Researcher: The starting design is a nanobody against an Rrf2 family transcriptional regulator from a Chloroflexota bacterium.

Target: MMKLSSTSDYGIRALVDLAQHDDGAPIPSAEIAERQGIPGSLAGQVLGRLRAAGFISSARGAQGGHQLALPPEDIRLDRVVEALEGPLTLADCLERGAQNGRASERCTGAAAQVRLWDDVRAAILTTLADRSIADLAAESALLGSPTGGRYQI

Nanobody: QVQLVESGGGLVQAGGSLRLSCAVSGRSFSRYHFGWFRQAPGKEREFVAGISPSGKNTYVADSAKGRFTISRDNAKNSVYLQMDSLKPEDTALYYCAAVNFSRSREDSDQPGEIYWGQGTQVTVSS

This is the structural model for those sequences.
């Protein structure tokens, strides 16, 4: 089963939390981590990477914390995943070589399979690009009613 | 502030169909996610279906998957729930809900607050 890394999963959770609890003040790391079930030992690392990627801003001090640096409707999921995971690669032969060799050189004799995996990769990225953090926050709010639910495409 | 008025409920035989409508007033209809919820007597309100602002993303609860379809019409500021293959256990008061997390300042609505209609009754007889 394909999985996002824990960094991407927690990063998306943190961004949704910031969108859902935005009252104009920075939100402390501990509050985000507690609400979203992010291990405290990882919360600082995840939020640091989101800051480095430009998705959040942070302030120090007793009233410090984190805020979205962009409107939540402008934070696309394909951009978040790319920033946290790097370029998506679905086949070993598509991985970059040690000398930055072309992926086609490592895929010699597998042209049909490369096209298949490129098509799958493109579909994944299109699905992610069709949603923003604002969209996930709204879907989460609706699905988080007293009975909960599952979302389906 | 956004206001929601449901209609289209009624009495229907098991296996039948109904289409619920939610008339939405207020500005910024196009920025809202909408959902349908239902509450049977003595039970908690439960999620049924949701739809994104663009209409491209819909999500349906497992109990309704394959039978119910949510849609929206931006020209009419309306949200719909098409309910097919109705069962007695679908009997409930059905609510339309709206929520918005965009940072537009053209509406007095609070980001993240869920706004509810008053509901429309659906009764499915066996």
């Amino acid at each position: 089963m394909m999985k996002l890394s824990s960094t991407s999963d927690y990063g998306i959770r943190a961004l949704v939390d910031l969108a859902q609890h935005d009252d104009g003040a920075p939100i402390p790391s501990a509050e985000i981590a507690e609400r979203q079930g992010i291990p405290g030992s990882l919360a600082g690392q995840v939020l640091g990477r989101l800051r480095a990627a430009g998705f959040i801003s942070s302030a120090r001090g007793a009233q410090g914390g984190h805020q979205l640096a962009l409107p939540p409707e402008d934070i696309r999921l394909d951009r978040v995943v790319e920033a946290l995971e790097g370029p998506l690669t679905l086949a070993d032969c598509l991985e970059r070589g040690a000398q930055n060799g072309r992926a086609s050189e490592r895929c010699t004799g597998a042209a049909a399979q490369v096209r298949l995996w490129d098509d799958v990769r493109a579909a994944i990225l299109t699905t992610l690009a069709d949603r923003s953090i604002a969209d996930l926050a709204a879907e989460s709010a609706l699905l988080g009613s007293p009975t909960g639910g599952r979302y389906q495409i | 502030q956004v206001q929601l008025v449901e209609s289209g409920g009624g009495l229907v035989q098991a296996g039948g169909s109904l289409r619920l409508s939610c008339a939405v007033s207020g500005r910024s209809f196009s920025r809202y996610h909408f959902g349908w919820f239902r509450q049977a007597p003595g039970k908690e309100r439960e999620f049924v279906a949701g739809i994104s602002p663009s209409g491209k993303n819909t999500y349906v609860a497992d109990s309704a998957k394959g039978r119910f379809t949510i849609s929206r019409d931006n020209a009419k500021n309306s949200v719909y729930l098409q309910m097919d293959s109705l069962k007695p256990e679908d009997t409930a008061l059905y609510y339309c809900a709206a929520v918005n997390f965009s940072r537009s300042r053209e509406d007095s609505d609070q980001p993240g607050e869920i706004y509810w209609g008053q509901g429309t009754q659906v009764t499915v007889s066996s």

How does it sit?

Modeller: Every structure and outcome here is a computed prediction, with no binding measurements behind it. Numbering is sequential along each chain, with no antibody scheme.

The nanobody lies mainly against the target's helix around A134 to L143. Its H33, V99, F101 and I114 cover that helix's alanines, while framework residues F37 and F47 meet the leucines. In CDR2, N57 hydrogen bonds to target R131 and Y59 rests on E139. In CDR3, R103 reaches target D22 and E73. Each candidate is compared with the template, the best design so far.

Researcher: Evaluate S to I at position 102 with R to Q at position 103. S102 grazes target E73, while R103 salt-bridges D22, lies against P71 and P72, and makes a backbone hydrogen bond to E73.

Modeller: There is no discernible effect on predicted affinity, so the template stays. Q103 hydrogen bonds to D22 and keeps the P72 and E73 contacts. I102 rests against E73, and binder S104 gains a backbone hydrogen bond there. These may offset the lost charge pairing.

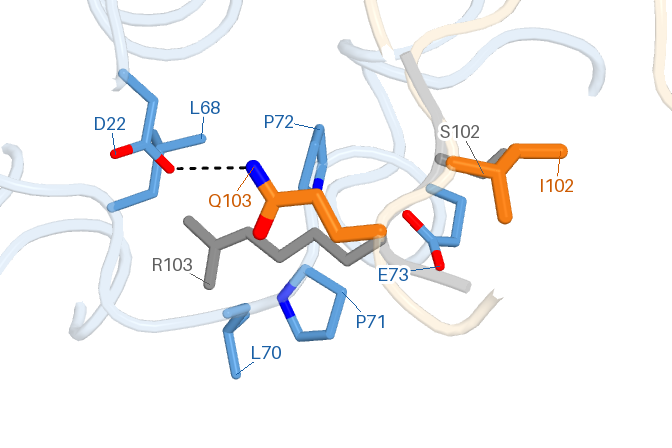
R to Q at position 103 and S to I at position 102 near target D22, P72 and E73, with old side chains gray, new ones orange and target residues blue. In every panel, a dashed line is a polar contact in that particular model; the discussion ignores those that don't recur across predictions.

Researcher: Does V to R at position 99, with R to S at position 103, weaken the interaction? V99 sits against target A138 and L142, and R103 pairs with D22.

Modeller: Yes, the predicted interaction is much weaker, and no reliable pose emerges. A long, charged arginine probably fits poorly on that nonpolar patch, and serine may be too short to reach D22.

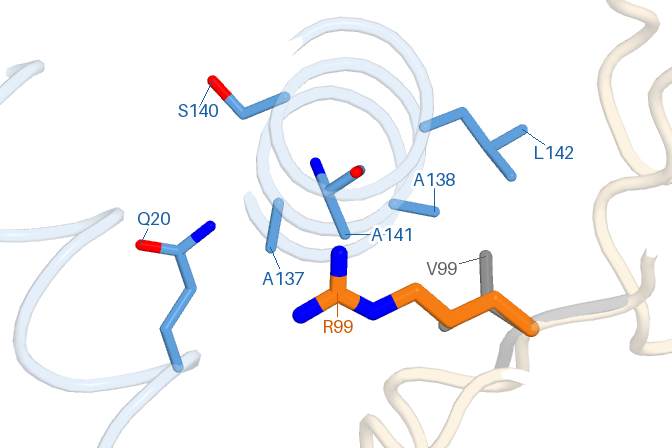
V to R at position 99, overlaid on the template's pose near target A138 and L142.

Researcher: Where does Y to K at position 59, with F to W at position 101, land relative to the template? Y59 touches target E139, and F101 lies among A19, Q20, A134, A137, A138 and A141.

Modeller: Far below it in the prediction, with no trustworthy placement. Tryptophan may be too bulky for that alanine-lined hollow, though the lysine could also be responsible.

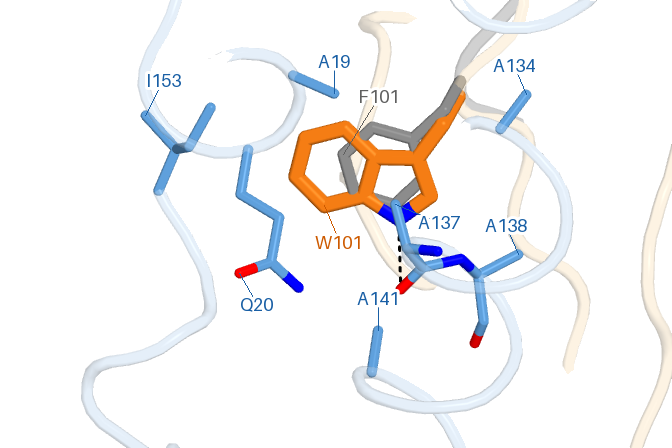
F to W at position 101 beside target A19, Q20, A134, A137 and A138.

Researcher: Does H to F at position 33, with F to I at position 101, make the binder stickier? H33 hydrogen bonds to target D135 and touches A138, and F101 occupies the hollow.

Modeller: No, it is predicted to be less sticky. The pose shifts, and F33 trades D135 for E139 and L142. I101 stays in the hollow, losing A141 and reaching P72. Binder R105 and P111 pick up target D22, and I114 replaces F47 on L142. The added contacts evidently don't make a better fit.

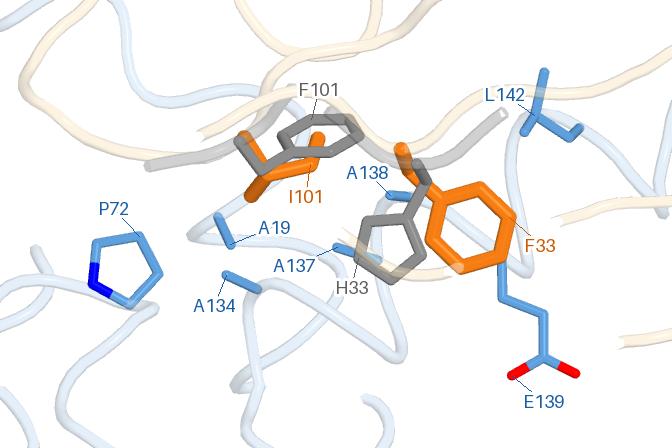
H to F at position 33 and F to I at position 101 near target A19, A134, A138 and L142.

Researcher: Rate P to A at position 53 with Y to L at position 59: helps, hurts, or neutral? P53 skims target D135, and Y59 rests on E139.

Modeller: Neutral, as modelled, so neither is kept. A53 stays marginal, L59 meets target L143 instead of E139, and binder F47 loses L142. Tyrosine therefore seems replaceable here.

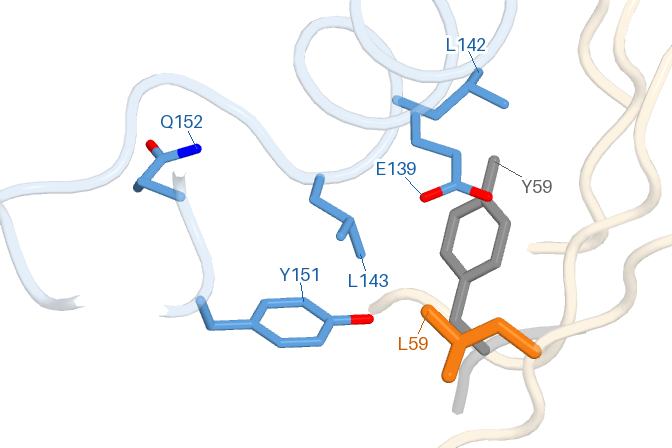
Y to L at position 59 beside target E139, L142 and L143.

Researcher: What is the effect on affinity of G to F at position 35 with P to S at position 53? G35 only brushes target L142, as P53 does D135.

Modeller: Predicted affinity falls sharply, and the binder finds no dependable pose. Glycine has no side chain, so a ring there could crowd the space around L142. The serine's share is unknown.

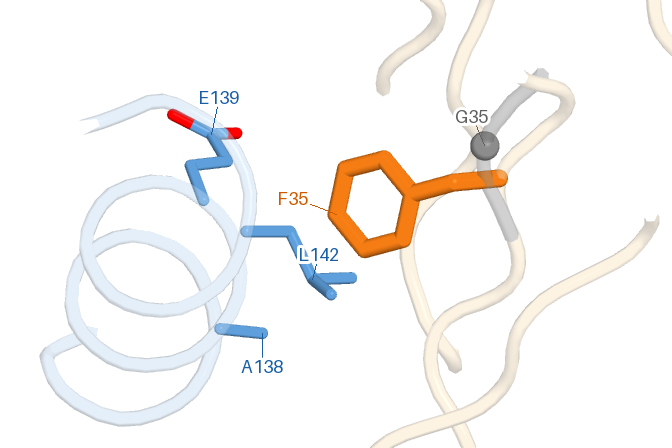
G to F at position 35 near target A138, E139 and L142.

Researcher: Does H to Y at position 33, with F to L at position 101, loosen binding? H33 bonds to target D135, and F101 spans the hollow.

Modeller: Yes, the modelled interaction weakens. Y33 hydrogen bonds to D135, including its backbone, and touches A134 and A138, but L101 retains only A137 and A138. The larger ring at 33 may keep the leucine from settling in.

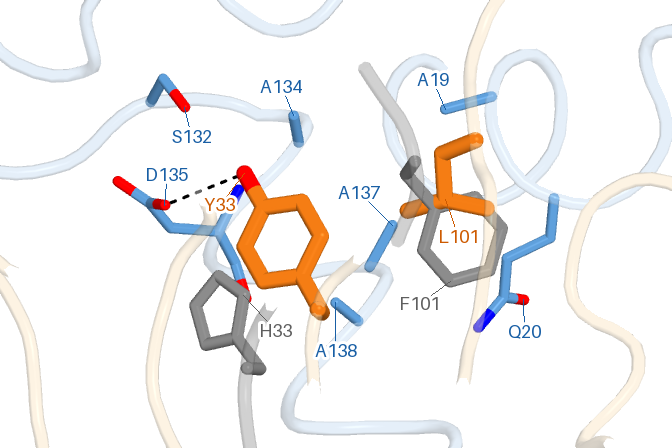
H to Y at position 33 and F to L at position 101 near target A134, D135, A137 and A138.

Researcher: Where does F to L at position 101 land when paired with S to Y at position 104? F101 lies in the hollow, and S104 grazes target E73.

Modeller: On par in the prediction, leaving the template unchanged. L101 now keeps all the phenylalanine's partners except A141, while Y104 stays peripheral. Binder R105 bonds to the backbone of target D22, and I114 reaches L142. Leucine can apparently serve here, which casts suspicion on Y33 in the previous candidate.

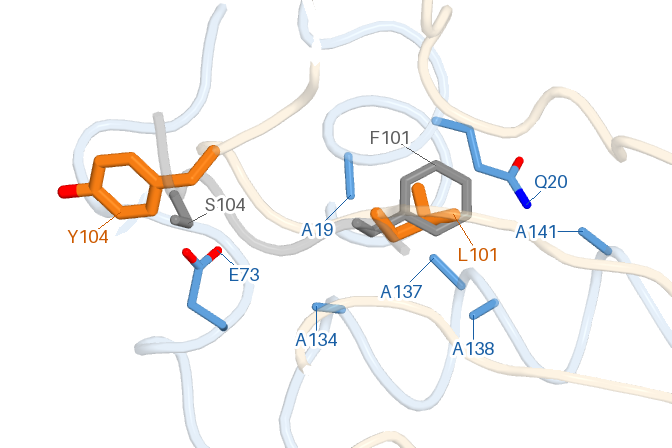
F to L at position 101 and S to Y at position 104 near target A19, E73, A137 and A138.

Researcher: Is the binder stickier with V to Y at position 99 and R to M at position 103? V99 contacts target A138 and L142, and R103 salt-bridges D22.

Modeller: No, it is predicted to be far less sticky, without a credible pose. Tyrosine may overfill the valine's space, and methionine cannot replace the polar link to D22. Either could matter.

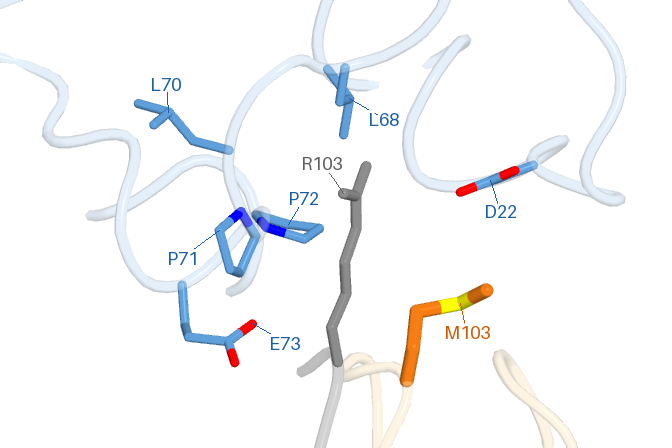
R to M at position 103 beside target D22, P71, P72 and E73.

Researcher: Rate F to Y at position 34 with G to S at position 35. Both original residues lie at the fringe of target L142.

Modeller: The pair hurts predicted binding. Y34 has no stable target contact, S35 remains marginal, and binder F47 loses L142. Position 34 usually faces a nanobody's core, so the cost may be indirect.

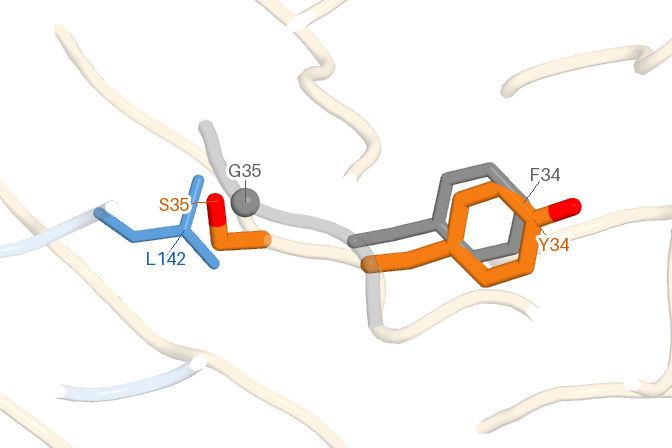
F to Y at position 34 and G to S at position 35 near target L142.

Researcher: Evaluate F to M at position 34 with G to T at position 35, again replacing two faint contacts with target L142.

Modeller: Predicted affinity decreases greatly. M34 makes no lasting contact, T35 hardly meets L142, and binder I114 takes over from F47 on that leucine. These small changes don't explain so large a drop, though branched threonine might strain the local packing.

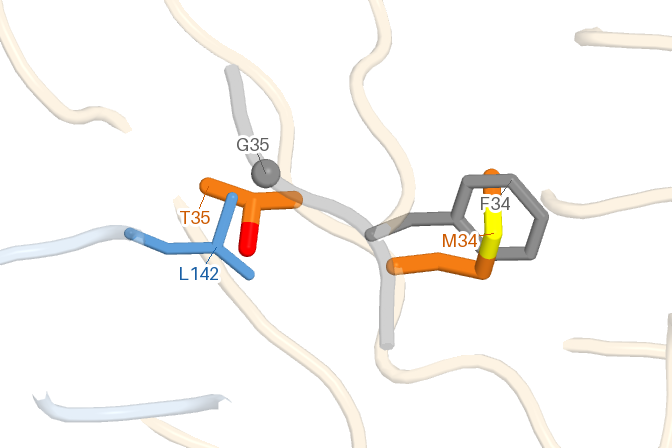
F to M at position 34 and G to T at position 35 near target L142.

Researcher: Does G to D at position 35, with S to G at position 102, weaken the interaction? G35 brushes target L142, and S102 brushes E73.

Modeller: Yes, severely in the prediction, which settles on no convincing pose. Burying a charge beside leucine is likely costly, and glycine could loosen CDR3. Every candidate replacing G35 has fallen behind, although each has a second mutation.

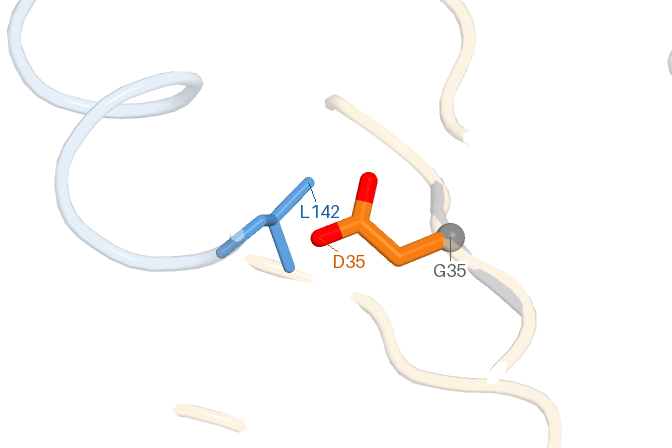
G to D at position 35, overlaid on the template's pose near target L142.

Researcher: Where does H to V at position 33, with R to K at position 103, land? H33 contacts target D135 and A138, while R103 engages D22 and P71 to E73.

Modeller: Above the template in the prediction, so both mutations carry forward. V33 nestles against A138, E139 and L142, and K103 keeps the salt bridge and the P72 and E73 contacts. The pose shifts, with binder F47 leaving L142 and CDR2 closing in: P53 meets target D135, while S54 and K56 engage D130. F33 reached the same partners as valine in a weaker candidate, so compactness may matter, but neither mutation is tested alone.

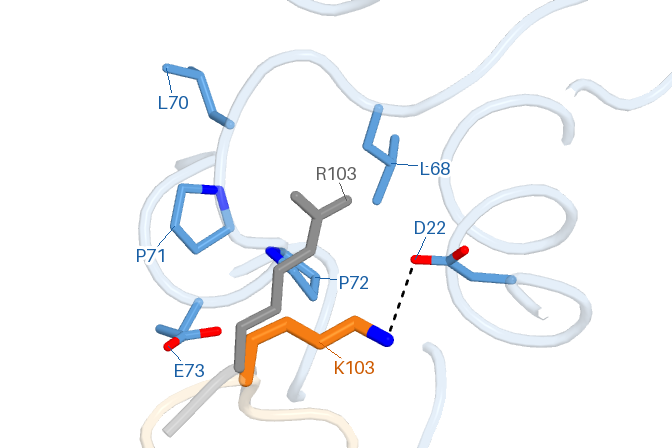
R to K at position 103 beside target D22, P72 and E73.

Researcher: On this template, do V to N at position 33 and V to L at position 99 make it stickier? Both valines touch target A138 and L142, and V33 also meets E139.

Modeller: No, much less sticky by prediction, and the pose becomes uncertain. Asparagine brings a polar group to a largely nonpolar patch, and even leucine may be too large at 99.

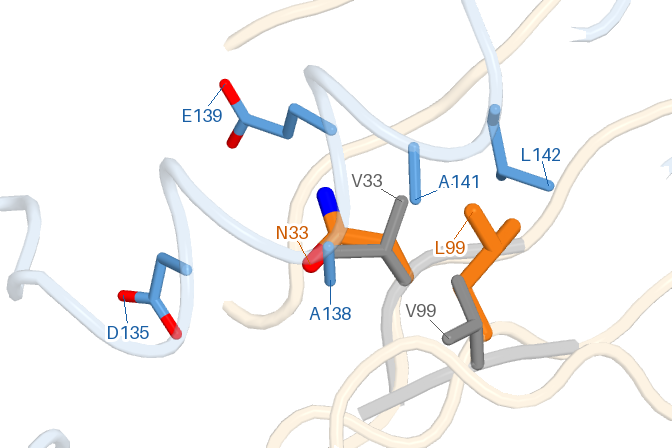
V to N at position 33 and V to L at position 99, overlaid on the template's pose near target A138 and L142.

Researcher: Rate P to H at position 53 with S to K at position 54. P53 leans on target D135, and S54 hydrogen bonds to D130.

Modeller: This hurts the modelled binding. H53 gains a hydrogen bond to D135, but K54 only skirts A129 and D130. Binder N57 loses its bond to D130, and S102 and S104 lose contacts with target E73. One new bond apparently cannot repay those losses.

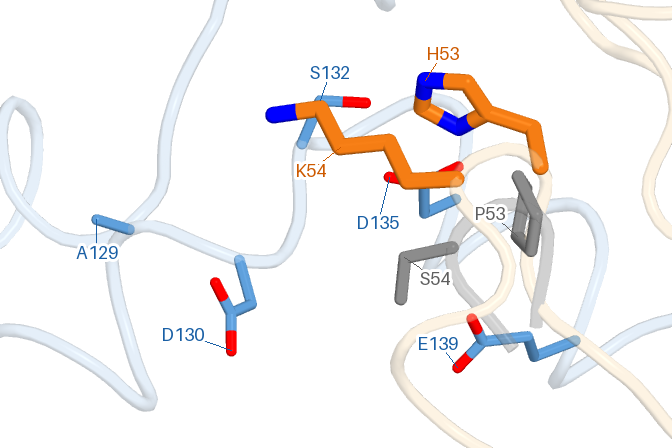
P to H at position 53 and S to K at position 54 near target A129, D130 and D135.

Researcher: Evaluate Y to N at position 59 with N to S at position 100. Y59 now hydrogen bonds to target R131 and E139 and touches L143, while N100 grazes A138.

Modeller: Predicted affinity increases, and this becomes the template. Yet N59 scarcely reaches L143, and S100 stays marginal. Binder K56 and K103 lose their salt bridges to target D130 and D22, and S102 loses a hydrogen bond to E73. The contacts don't account for the gain.

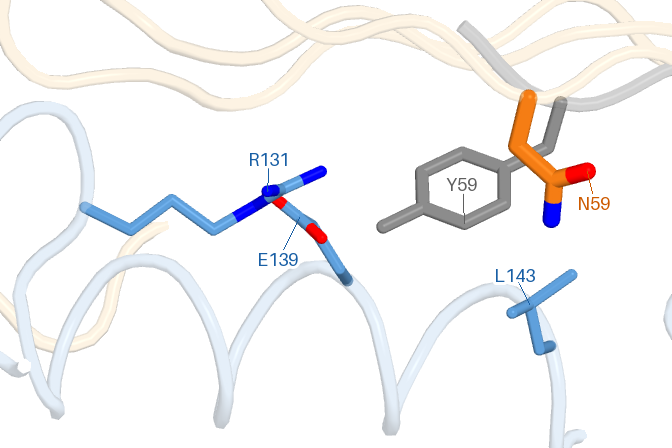
Y to N at position 59 beside target R131, E139 and L143.

Researcher: Does N to I at position 57, with N to Y at position 59, weaken binding? N57 hydrogen bonds to target D130 and R131, and N59 skims L143.

Modeller: Yes, the predicted loss is large, with no reliable pose. Earlier templates accommodate Y59, so the likelier cause is isoleucine, whose side chain cannot make asparagine's hydrogen bonds.

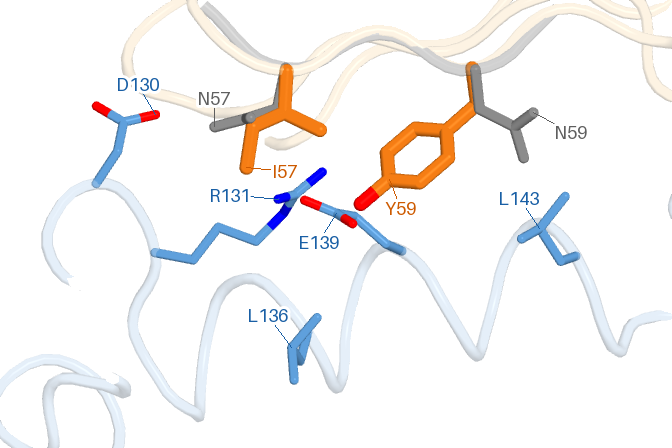
N to I at position 57 and N to Y at position 59, overlaid on the template's pose near target D130, R131 and E139.

Researcher: Which design comes out best overall?

Modeller: The one carrying V33, N59, S100 and K103. It is predicted to improve on the start, with moderate confidence in its interface.

Final sequence: QVQLVESGGGLVQAGGSLRLSCAVSGRSFSRYVFGWFRQAPGKEREFVAGISPSGKNTNVADSAKGRFTISRDNAKNSVYLQMDSLKPEDTALYYCAAVSFSKSREDSDQPGEIYWGQGTQVTVSS

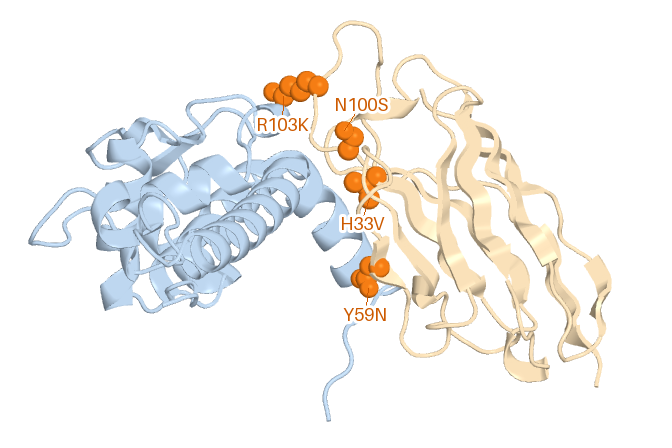
The whole final complex, with the target pale blue, the binder pale orange and side chains that differ from the start as orange spheres.

Researcher: What does this target want from a binder?

Modeller: The predictions favor snug nonpolar cover for the target's helix. That means compact valines at binder positions 33 and 99 over A138, and phenylalanine, or possibly leucine, at 101 in the hollow between A19 and A137. Binder F37 and I114 cover target L142, and F47 covers L143.

At the edge, they favor short hydrogen-bonding side chains: binder S54 and N57 against target D130, with N57 also holding R131. Position 59 can be small. Lysine suits 103, though its salt bridge to target D22 appears dispensable.

They disfavor any side chain at binder position 35, larger residues at 99, tryptophan at 101, phenylalanine or tyrosine at 33, and a nonpolar residue at 57. Because the mutations come in pairs, each of these preferences is an inference.